# A minibinder against adenosine deaminase

The target is a bacterial adenosine deaminase from the Terrabacteria group, possibly just one domain of it. Enzymes of this family convert adenosine to inosine.

Target sequence: MRRGPRRGRRRLRRDPLRPEQHLEGGLTLEEVVEAVNEGFREGERRARENGHRIRVGALLTAMRHAARALEIAELANRYRDLGVVGFDIAGAEAGFPPTRHLDAFEYLKRENNHFTIHAGEAFGLPSIWQALQWCGADRLGHGVRIIDDIKVADDGSLALGRLASYVRDKRIPLELCPTSNLQTGAASSYAEHPIGLLRRLHFRATVNTDNRLMSGTSMSAEFQHLVSTFHYTLDDMQWFTVNAMKSAFIPFDERLAMISDVIKPGYAELKSEWLFRNVASASAVTRDSASGGS

The site comprises exposed strands, their flanking helices and nearby loops. The 81-residue binder lays a strand alongside one of the target's and rests helices beside it.

Starting binder: DDDFDFSDFDFSSADDAEDVPFAISLELFFFDDNGNRLVQSVDFSDSIALLLKLLRRLSRSFSRKELKKLAKQFAEALVSV

Folding the sequences together gives this model.
Amino acid sequence: MRRGPRRGRRRLRRDPLRPEQHLEGGLTLEEVVEAVNEGFREGERRARENGHRIRVGALLTAMRHAARALEIAELANRYRDLGVVGFDIAGAEAGFPPTRHLDAFEYLKRENNHFTIHAGEAFGLPSIWQALQWCGADRLGHGVRIIDDIKVADDGSLALGRLASYVRDKRIPLELCPTSNLQTGAASSYAEHPIGLLRRLHFRATVNTDNRLMSGTSMSAEFQHLVSTFHYTLDDMQWFTVNAMKSAFIPFDERLAMISDVIKPGYAELKSEWLFRNVASASAVTRDSASGGS
Amino acid sequence: DDDFDFSDFDFSSADDAEDVPFAISLELFFFDDNGNRLVQSVDFSDSIALLLKLLRRLSRSFSRKELKKLAKQFAEALVSV
Repeated sequence: MRRGPRRGRRRLRRDPLRPEQHLEGGLTLEEVVEAVNEGFREGERRARENGHRIRVGALLTAMRHAARALEIAELANRYRDLGVVGFDIAGAEAGFPPTRHLDAFEYLKRENNHFTIHAGEAFGLPSIWQALQWCGADRLGHGVRIIDDIKVADDGSLALGRLASYVRDKRIPLELCPTSNLQTGAASSYAEHPIGLLRRLHFRATVNTDNRLMSGTSMSAEFQHLVSTFHYTLDDMQWFTVNAMKSAFIPFDERLAMISDVIKPGYAELKSEWLFRNVASASAVTRDSASGGS
Repeated sequence: DDDFDFSDFDFSSADDAEDVPFAISLELFFFDDNGNRLVQSVDFSDSIALLLKLLRRLSRSFSRKELKKLAKQFAEALVSV
């Protein structure tokens, strides 16, 4: 939390709060969403003043175990032009299949809205299958267990099952969170994380921090782990960055403009600088790594 | 206008998302004018869950106007880089 000098402070107390009917902490859900989005717009403005450009899109996220998913989906749709770009469903995956909330997902589909579903972290292929084929998710939060539908033969050849083939063919984004997956035990190490195989097989994989506050990580740290582990190059980083923008729930024209005018030119410039600076030294992005002699 | 001070609030007991009716996650993309081209997607669901718990705790002591200001400032801080 950033603070400047100030004349007074309000000390927060640990008094118990009382629940209120149709209110979340003394505000309506609409008031919370509006205030939060105003804060995001102010954050974008302040970042621009400091020479940074950020783009914030909110996803309203229902709790998987609760019975309010349709209400939250309707709220997300109401605010679709006011900073809310989609809907998410999260919380405990085991024991709470996403099909418990079909009414919410069918509503969102009829409204031409977008949603992601956390699936394939704590539970396996049935959770992924339900999220995609019953609920119609546009993206999967995590989805790491899709590798359970991929067989590696003794000769190293790969056989994708029907679900894995569907996910790859449809370019279904997988929101991979390497550090978070190690912390939750979904992967045993960065080297064993499914992102390596999924990158090799050209799944629509993206790199994410998950919850920054809880995971103690950043995008720079996530990329550094991947470079150290898999010897990824700037070409690999660009591929993940473009995947993330292609997968975003912001409008198509905005995504296209960001890729063509910002992301690709920026990586081209960075690759030229790295090549010049690193001719004689090993680095995280040497031209001998992961590129395979391209 | 004075900013809220969150430094003494104990967030350790609020990491259980099961206590809140909903959360807000983010698609956050970061660029700068100097050519930083990294794209970031960040989920703040637990941070917003903490805000909702905080608002619930303060609703008996603060006006609706004050609660809206708190929510706005909290969200602004979450995306500050």

All structures and outcomes here come from computation, with nothing measured. Each step is compared with the baseline, the best design so far.

## The binder's loops and helices

Step 1 puts methionine in place of Phe6, which has no lasting contact, and valine in place of Pro21, which lies against target Glu24 and Arg68. Taken together, these appear binding-neutral in the prediction, and the baseline stays. The binder shifts: Met6 grazes target Leu213 and Val21 brushes Val36, Ala58 and Leu59, while some strand packing is lost. The gains and losses may cancel.

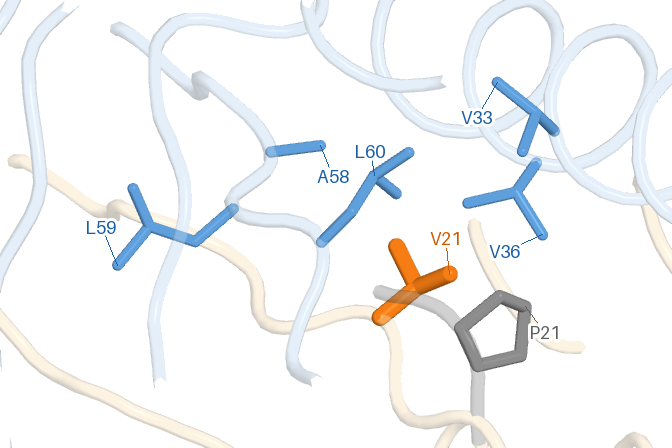
Valine in place of Pro21 near target Val36, Ala58 and Leu59, with the old binder overlaid on the new pose; close-ups show old side chains gray, new ones orange and target residues blue. In every panel, a dashed line is a polar contact in that particular model; the text goes by what most predictions agree on, which may be fewer bonds.

Step 2 tries phenylalanine in place of Leu50, which grazes target Leu213, and glutamine in place of Arg60, which has no stable partner. Predicted engagement fades sharply, and the baseline stands. The variant cannot be placed reliably, a result the sparse original contacts do not explain.

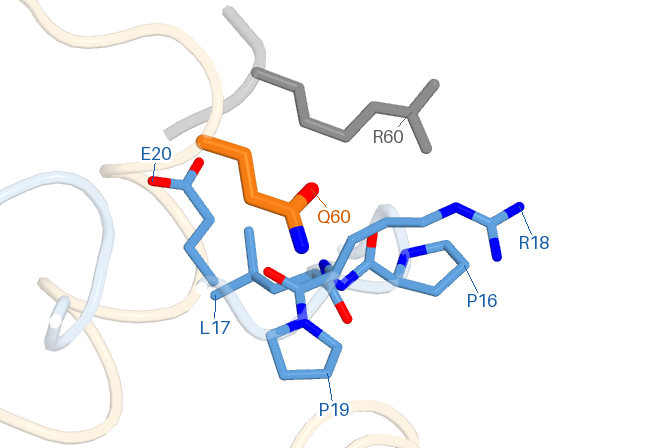
Glutamine in place of Arg60, overlaid on the earlier pose near target Pro16 through Glu20.

Step 3 places proline at Glu18, which rests on target His65 and hydrogen-bonds to it through the backbone, and leucine at Glu66, which has no regular contact. The prediction flags a large affinity loss, so neither is kept. No dependable arrangement emerges. Proline lacks an amide hydrogen and may distort the binder's first helix, though its effect is not isolated.

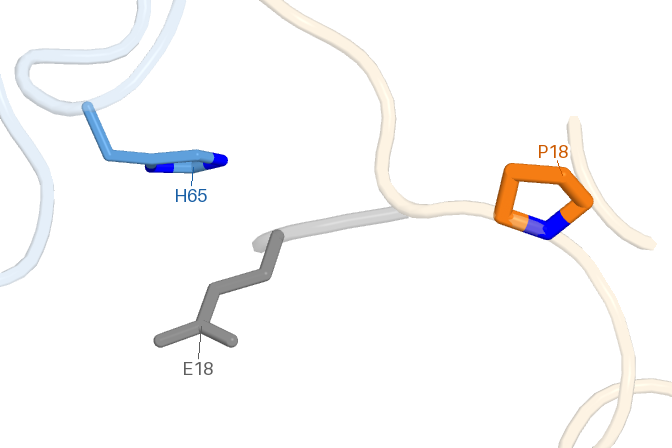
Proline in place of Glu18, overlaid on the earlier pose beside target His65.

Step 4 brings asparagine in place of Asp33, whose backbone pairs with target Gly51, and glutamate in place of Lys68, which packs against target Leu27 and forms a salt bridge with Glu31. This pair counts as a heavy loser for predicted binding and is set aside. Its position on the target is uncertain. Turning the salt bridge into a meeting of two acids is a plausible cause.

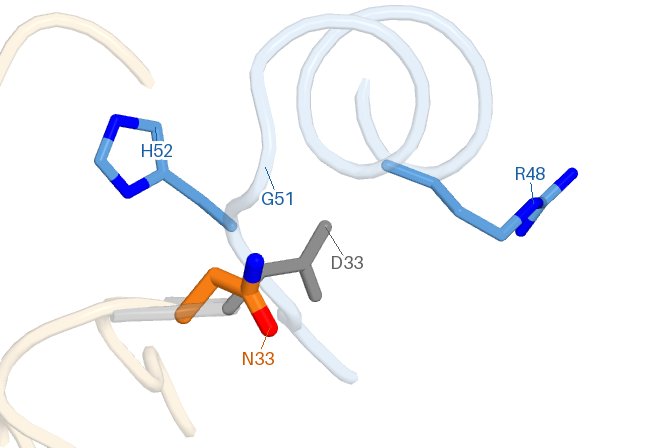
Asparagine in place of Asp33, with target Arg48, Gly51 and His52.

## The first strand and the flanking helices

Step 5 introduces glutamate in place of Pro21, next to target Glu24 and Arg68, and tryptophan in place of Phe22, which contacts target Leu29 and Ile72. The variant is classed as affinity-enhancing in the prediction and becomes the baseline.

Glu21 forms a salt bridge with target Arg68 and pairs its backbone with Met63. Trp22 keeps the old contacts, reaches target Val32 and Val33, and hydrogen-bonds to Glu24. Either may help: replacing proline supplies a backbone donor, while indole offers a broader nonpolar face and a donor of its own.

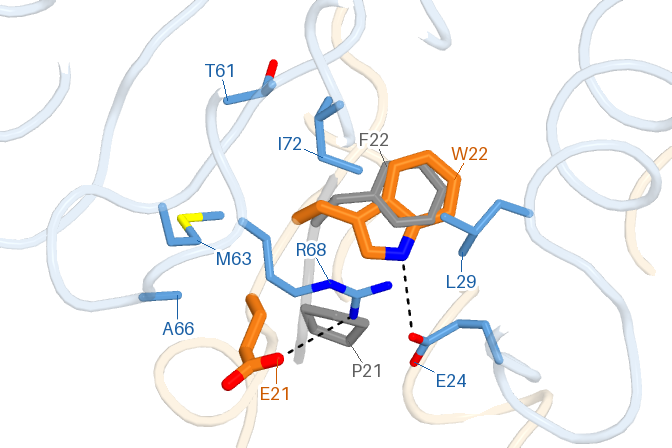
Glutamate in place of Pro21 and tryptophan in place of Phe22, with target Glu24, Leu29, Met63, Arg68 and Ile72.

Step 6 puts leucine in place of both Phe11, which skims target Met214, and Ala23, whose backbone pairs with target Thr61. The predicted verdict is no real gain or loss, and the baseline is unchanged. Leu11 finds no lasting partner, while Leu23 keeps the pairing and packs against target Thr61 and Met63. Extra bulk at 23 seems tolerated, without evident reward.

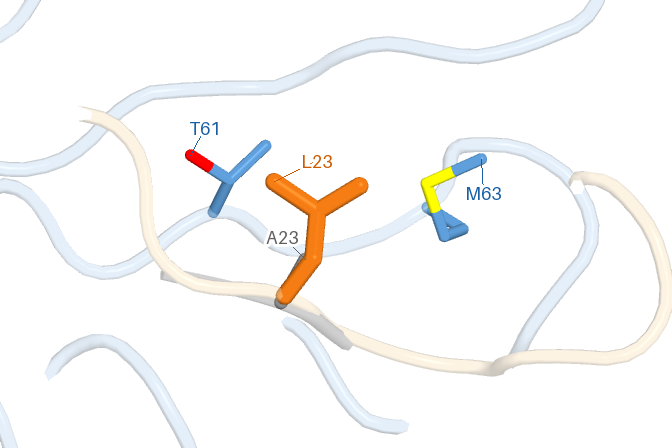
Leucine in place of Ala23, beside target Thr61 and Met63.

Step 7 combines glutamate in place of Lys68, the partner of target Glu31, with aspartate in place of Leu78, which lies on target Leu213 and makes a backbone hydrogen bond to Arg212. Together they appear to disfavor predicted binding strongly, and neither is retained. No trustworthy complex results. Charge repulsion is again a suspect, as is an acid against a nonpolar surface.

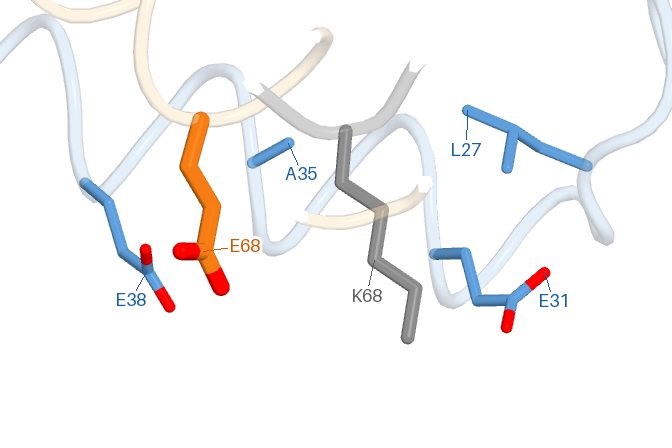
Glutamate in place of Lys68, overlaid on the earlier pose near target Leu27, Glu31 and Glu38.

Step 8 tries tyrosine in place of Phe30, which rests on target Ile54, and alanine in place of Asp32, which hydrogen-bonds to target His52. Modelled engagement remains about steady, so the baseline holds. Tyr30 keeps Ile54 and adds hydrogen bonds to target Arg212 and the Met219 backbone, while Ala32 only brushes Ser220. The new bonds may merely offset lost ones.

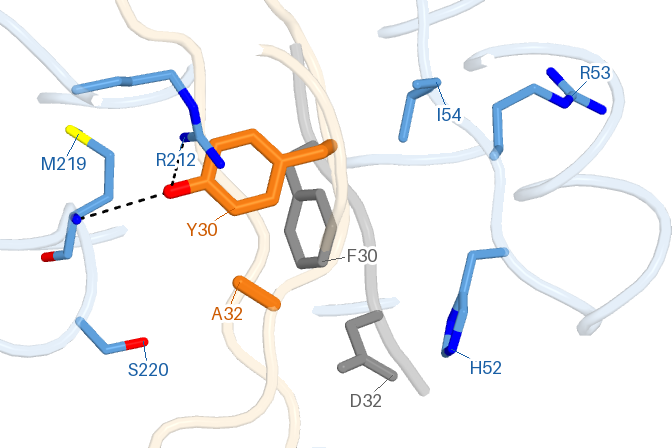
Tyrosine in place of Phe30 and alanine in place of Asp32, with target His52, Ile54, Arg212 and Met219.

Step 9 places histidine at Phe11, lightly touching target Met214, and proline at Ile24, which packs against target Val36 and Leu60. The prediction signals a large affinity loss, and the pair is discarded. The binder has no convincing placement. Since position 11 accepted leucine, suspicion falls on proline, which could disrupt the strand between the paired residues 23 and 25.

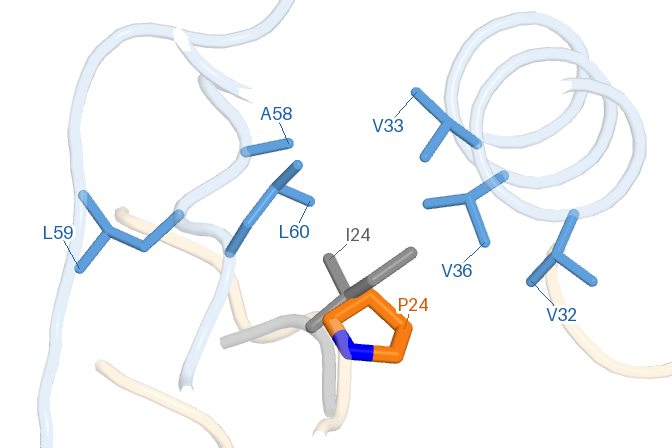
Proline in place of Ile24, with target Val36, Ala58 and Leu60.

Step 10 uses arginine in place of Leu52, which grazes target Glu24 and Val32, and aspartate in place of Leu78, the neighbor of target Arg212 and Leu213. This ranks as a major loser for predicted binding, leaving the baseline intact. The docking is again unresolved. Both variants carrying Asp78 fare badly, suggesting a preference for nonpolar character there, although each has another substitution.

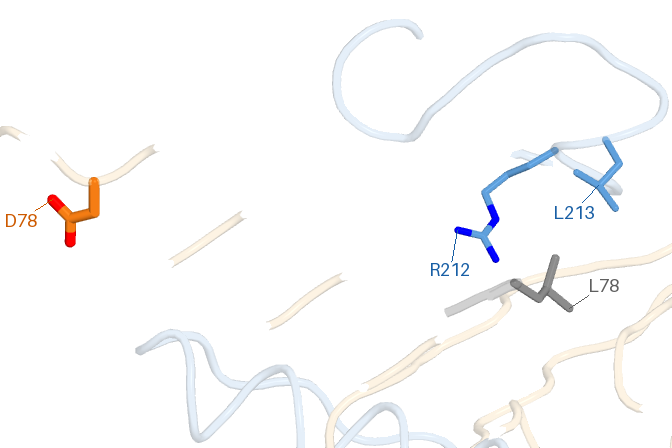
Aspartate in place of Leu78, overlaid on the earlier pose beside target Arg212 and Leu213.

## Side chains along the paired strand

Step 11 puts glutamate in place of Phe29, which pairs with target Arg55 and packs against it, Met245, Ala248 and Ile250. It also puts aspartate in place of Ser45, beside target Asp210. The predicted class is affinity-reducing, and the baseline stays.

The binder shifts, and Glu29 retains only the backbone pairing and Met245. Asp45 touches target Asn211 and forms a salt bridge with Arg2. A carboxylate probably cannot replace the ring on this largely nonpolar patch.

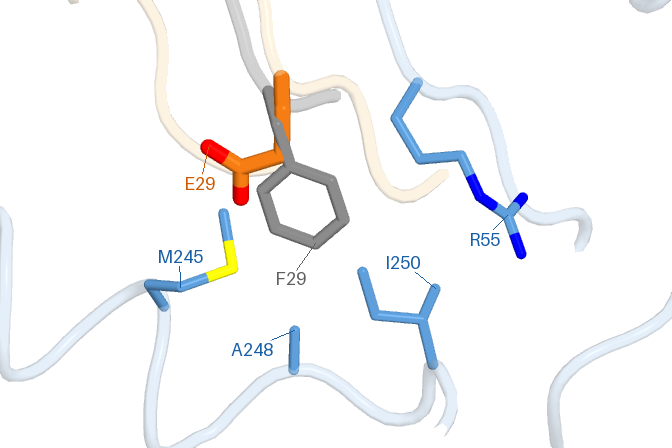
Glutamate in place of Phe29, with target Arg55, Met245, Ala248 and Ile250.

Step 12 tries arginine in place of Ala23, paired with target Thr61, and asparagine in place of Leu55, which covers target Gly25 and Leu27. The variant is dropped, with far weaker predicted binding. Arg23 keeps the pairing, but Asn55 loses steady contact and the binder moves. Lost helix packing or a poorly accommodated charge at 23 could be responsible.

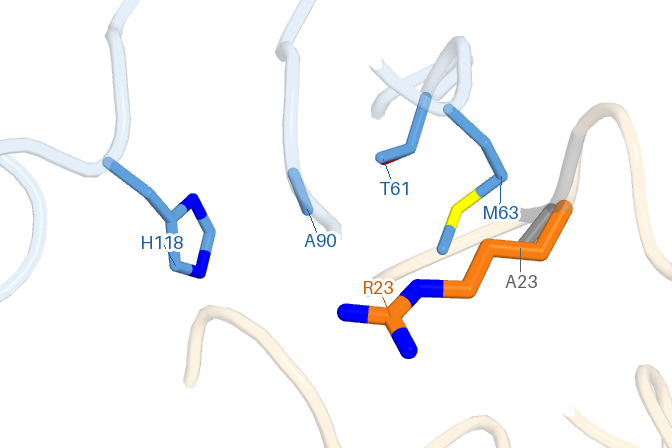
Arginine in place of Ala23, with target Thr61, Met63, Ala90 and His118.

Step 13 pairs tyrosine in place of Glu27 with aspartate in place of Ser45, next to target Asp210. Glu27 pairs with target Gly57, forms a salt bridge with Arg139 and hydrogen-bonds to the Phe249 backbone. Jointly, the substitutions appear neutral for predicted binding, and the baseline remains.

Tyr27 keeps the pairing, packs against target Arg139 and hydrogen-bonds to the Ala244 backbone. Asp45 forms a salt bridge with target Arg212, perhaps making up for the one lost. Its tolerance here points toward Glu29 as the difficulty in step 11.

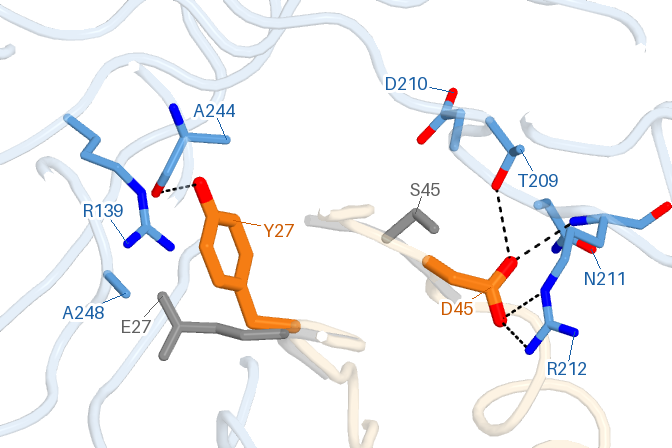
Tyrosine in place of Glu27 and aspartate in place of Ser45, with target Arg139, Arg212 and Ala244.

## The turn and the adjoining strands

Step 14 introduces aspartate in place of Phe31, which pairs with target Arg53 and packs against Val262 and Ile263, and glutamate in place of Asp33, which only skims target Gly51. Predicted engagement intensifies, making this the baseline.

Asp31 keeps the pairing and lies against target His52 and Arg53. Glu33 reaches target Ser218 and Met219 and hydrogen-bonds to Ser220 and the Met219 backbone. Its longer side chain may help anchor the turn, though the two contributions cannot be separated.

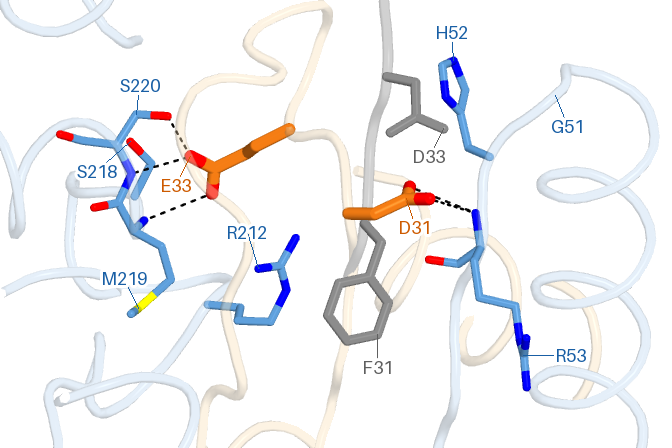
Aspartate in place of Phe31 and glutamate in place of Asp33, with target His52, Arg53, Met219 and Ser220.

Step 15 places glycine at Ala23, paired with target Thr61, and proline at Arg37, which forms salt bridges with target Glu269 and Glu273. The prediction flags an affinity gain, and both are carried forward.

Gly23 preserves the pairing. Pro37 packs against target Ile263 and Tyr267, and its backbone hydrogen-bonds to Thr241 and Tyr267. Binder Asn36 gains target Leu270, while Asp31 loses its backbone pairing. A compact, rigid ring may suit this surface better than arginine, but glycine could also contribute.

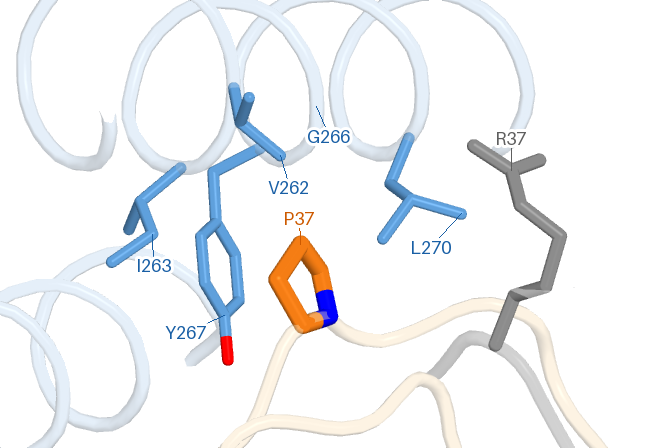
Proline in place of Arg37 near target Ile263, Tyr267 and Leu270, with the old binder overlaid on the new pose.

## What the target asks of a binder

The best design overall comes from step 15 and carries Glu21, Trp22, Gly23, Asp31, Glu33 and Pro37. Its predicted binding is far better than the starting binder's, and its interface is modelled with confidence.

Final binder: DDDFDFSDFDFSSADDAEDVEWGISLELFFDDENGNPLVQSVDFSDSIALLLKLLRRLSRSFSRKELKKLAKQFAEALVSV

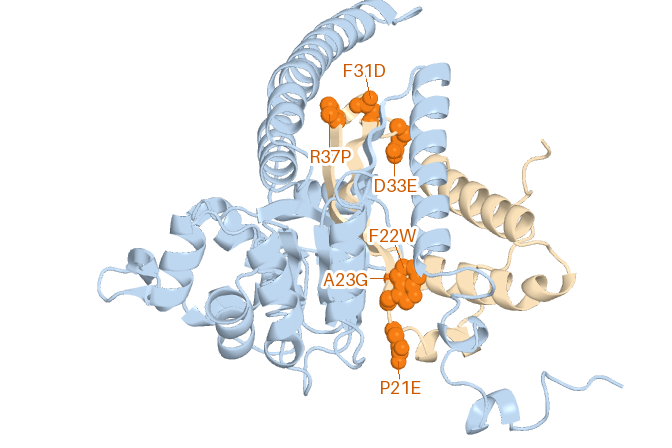
The final complex, with the target pale blue, the binder pale orange and side chains that differ from the start as orange spheres.

The predictions favor an unbroken binder strand whose positions 21, 23, 25, 27 and 29 pair with target Met63, Thr61, Leu59, Gly57 and Arg55. Along it, they favor a large aromatic at 22 against target Leu29 and Ile72, nonpolar residues at 24 and 26, and an aromatic at 29 against target Met245. Position 23 accommodates glycine, alanine or leucine, and 27 accepts glutamate or tyrosine.

Around the strand, the favored design offers acids at 21 and 31 to target Arg68 and Arg53, glutamate at 33 to Ser220, and proline at 37 to Tyr267. Its helices keep leucines at 55 and 78, and lysine at 68 opposite target Glu31.

Because substitutions came in pairs, the warnings are inferences. The predictions argue against proline at 18 or 24, acids at 29, 68 or 78, and arginine at 23 combined with asparagine at 55.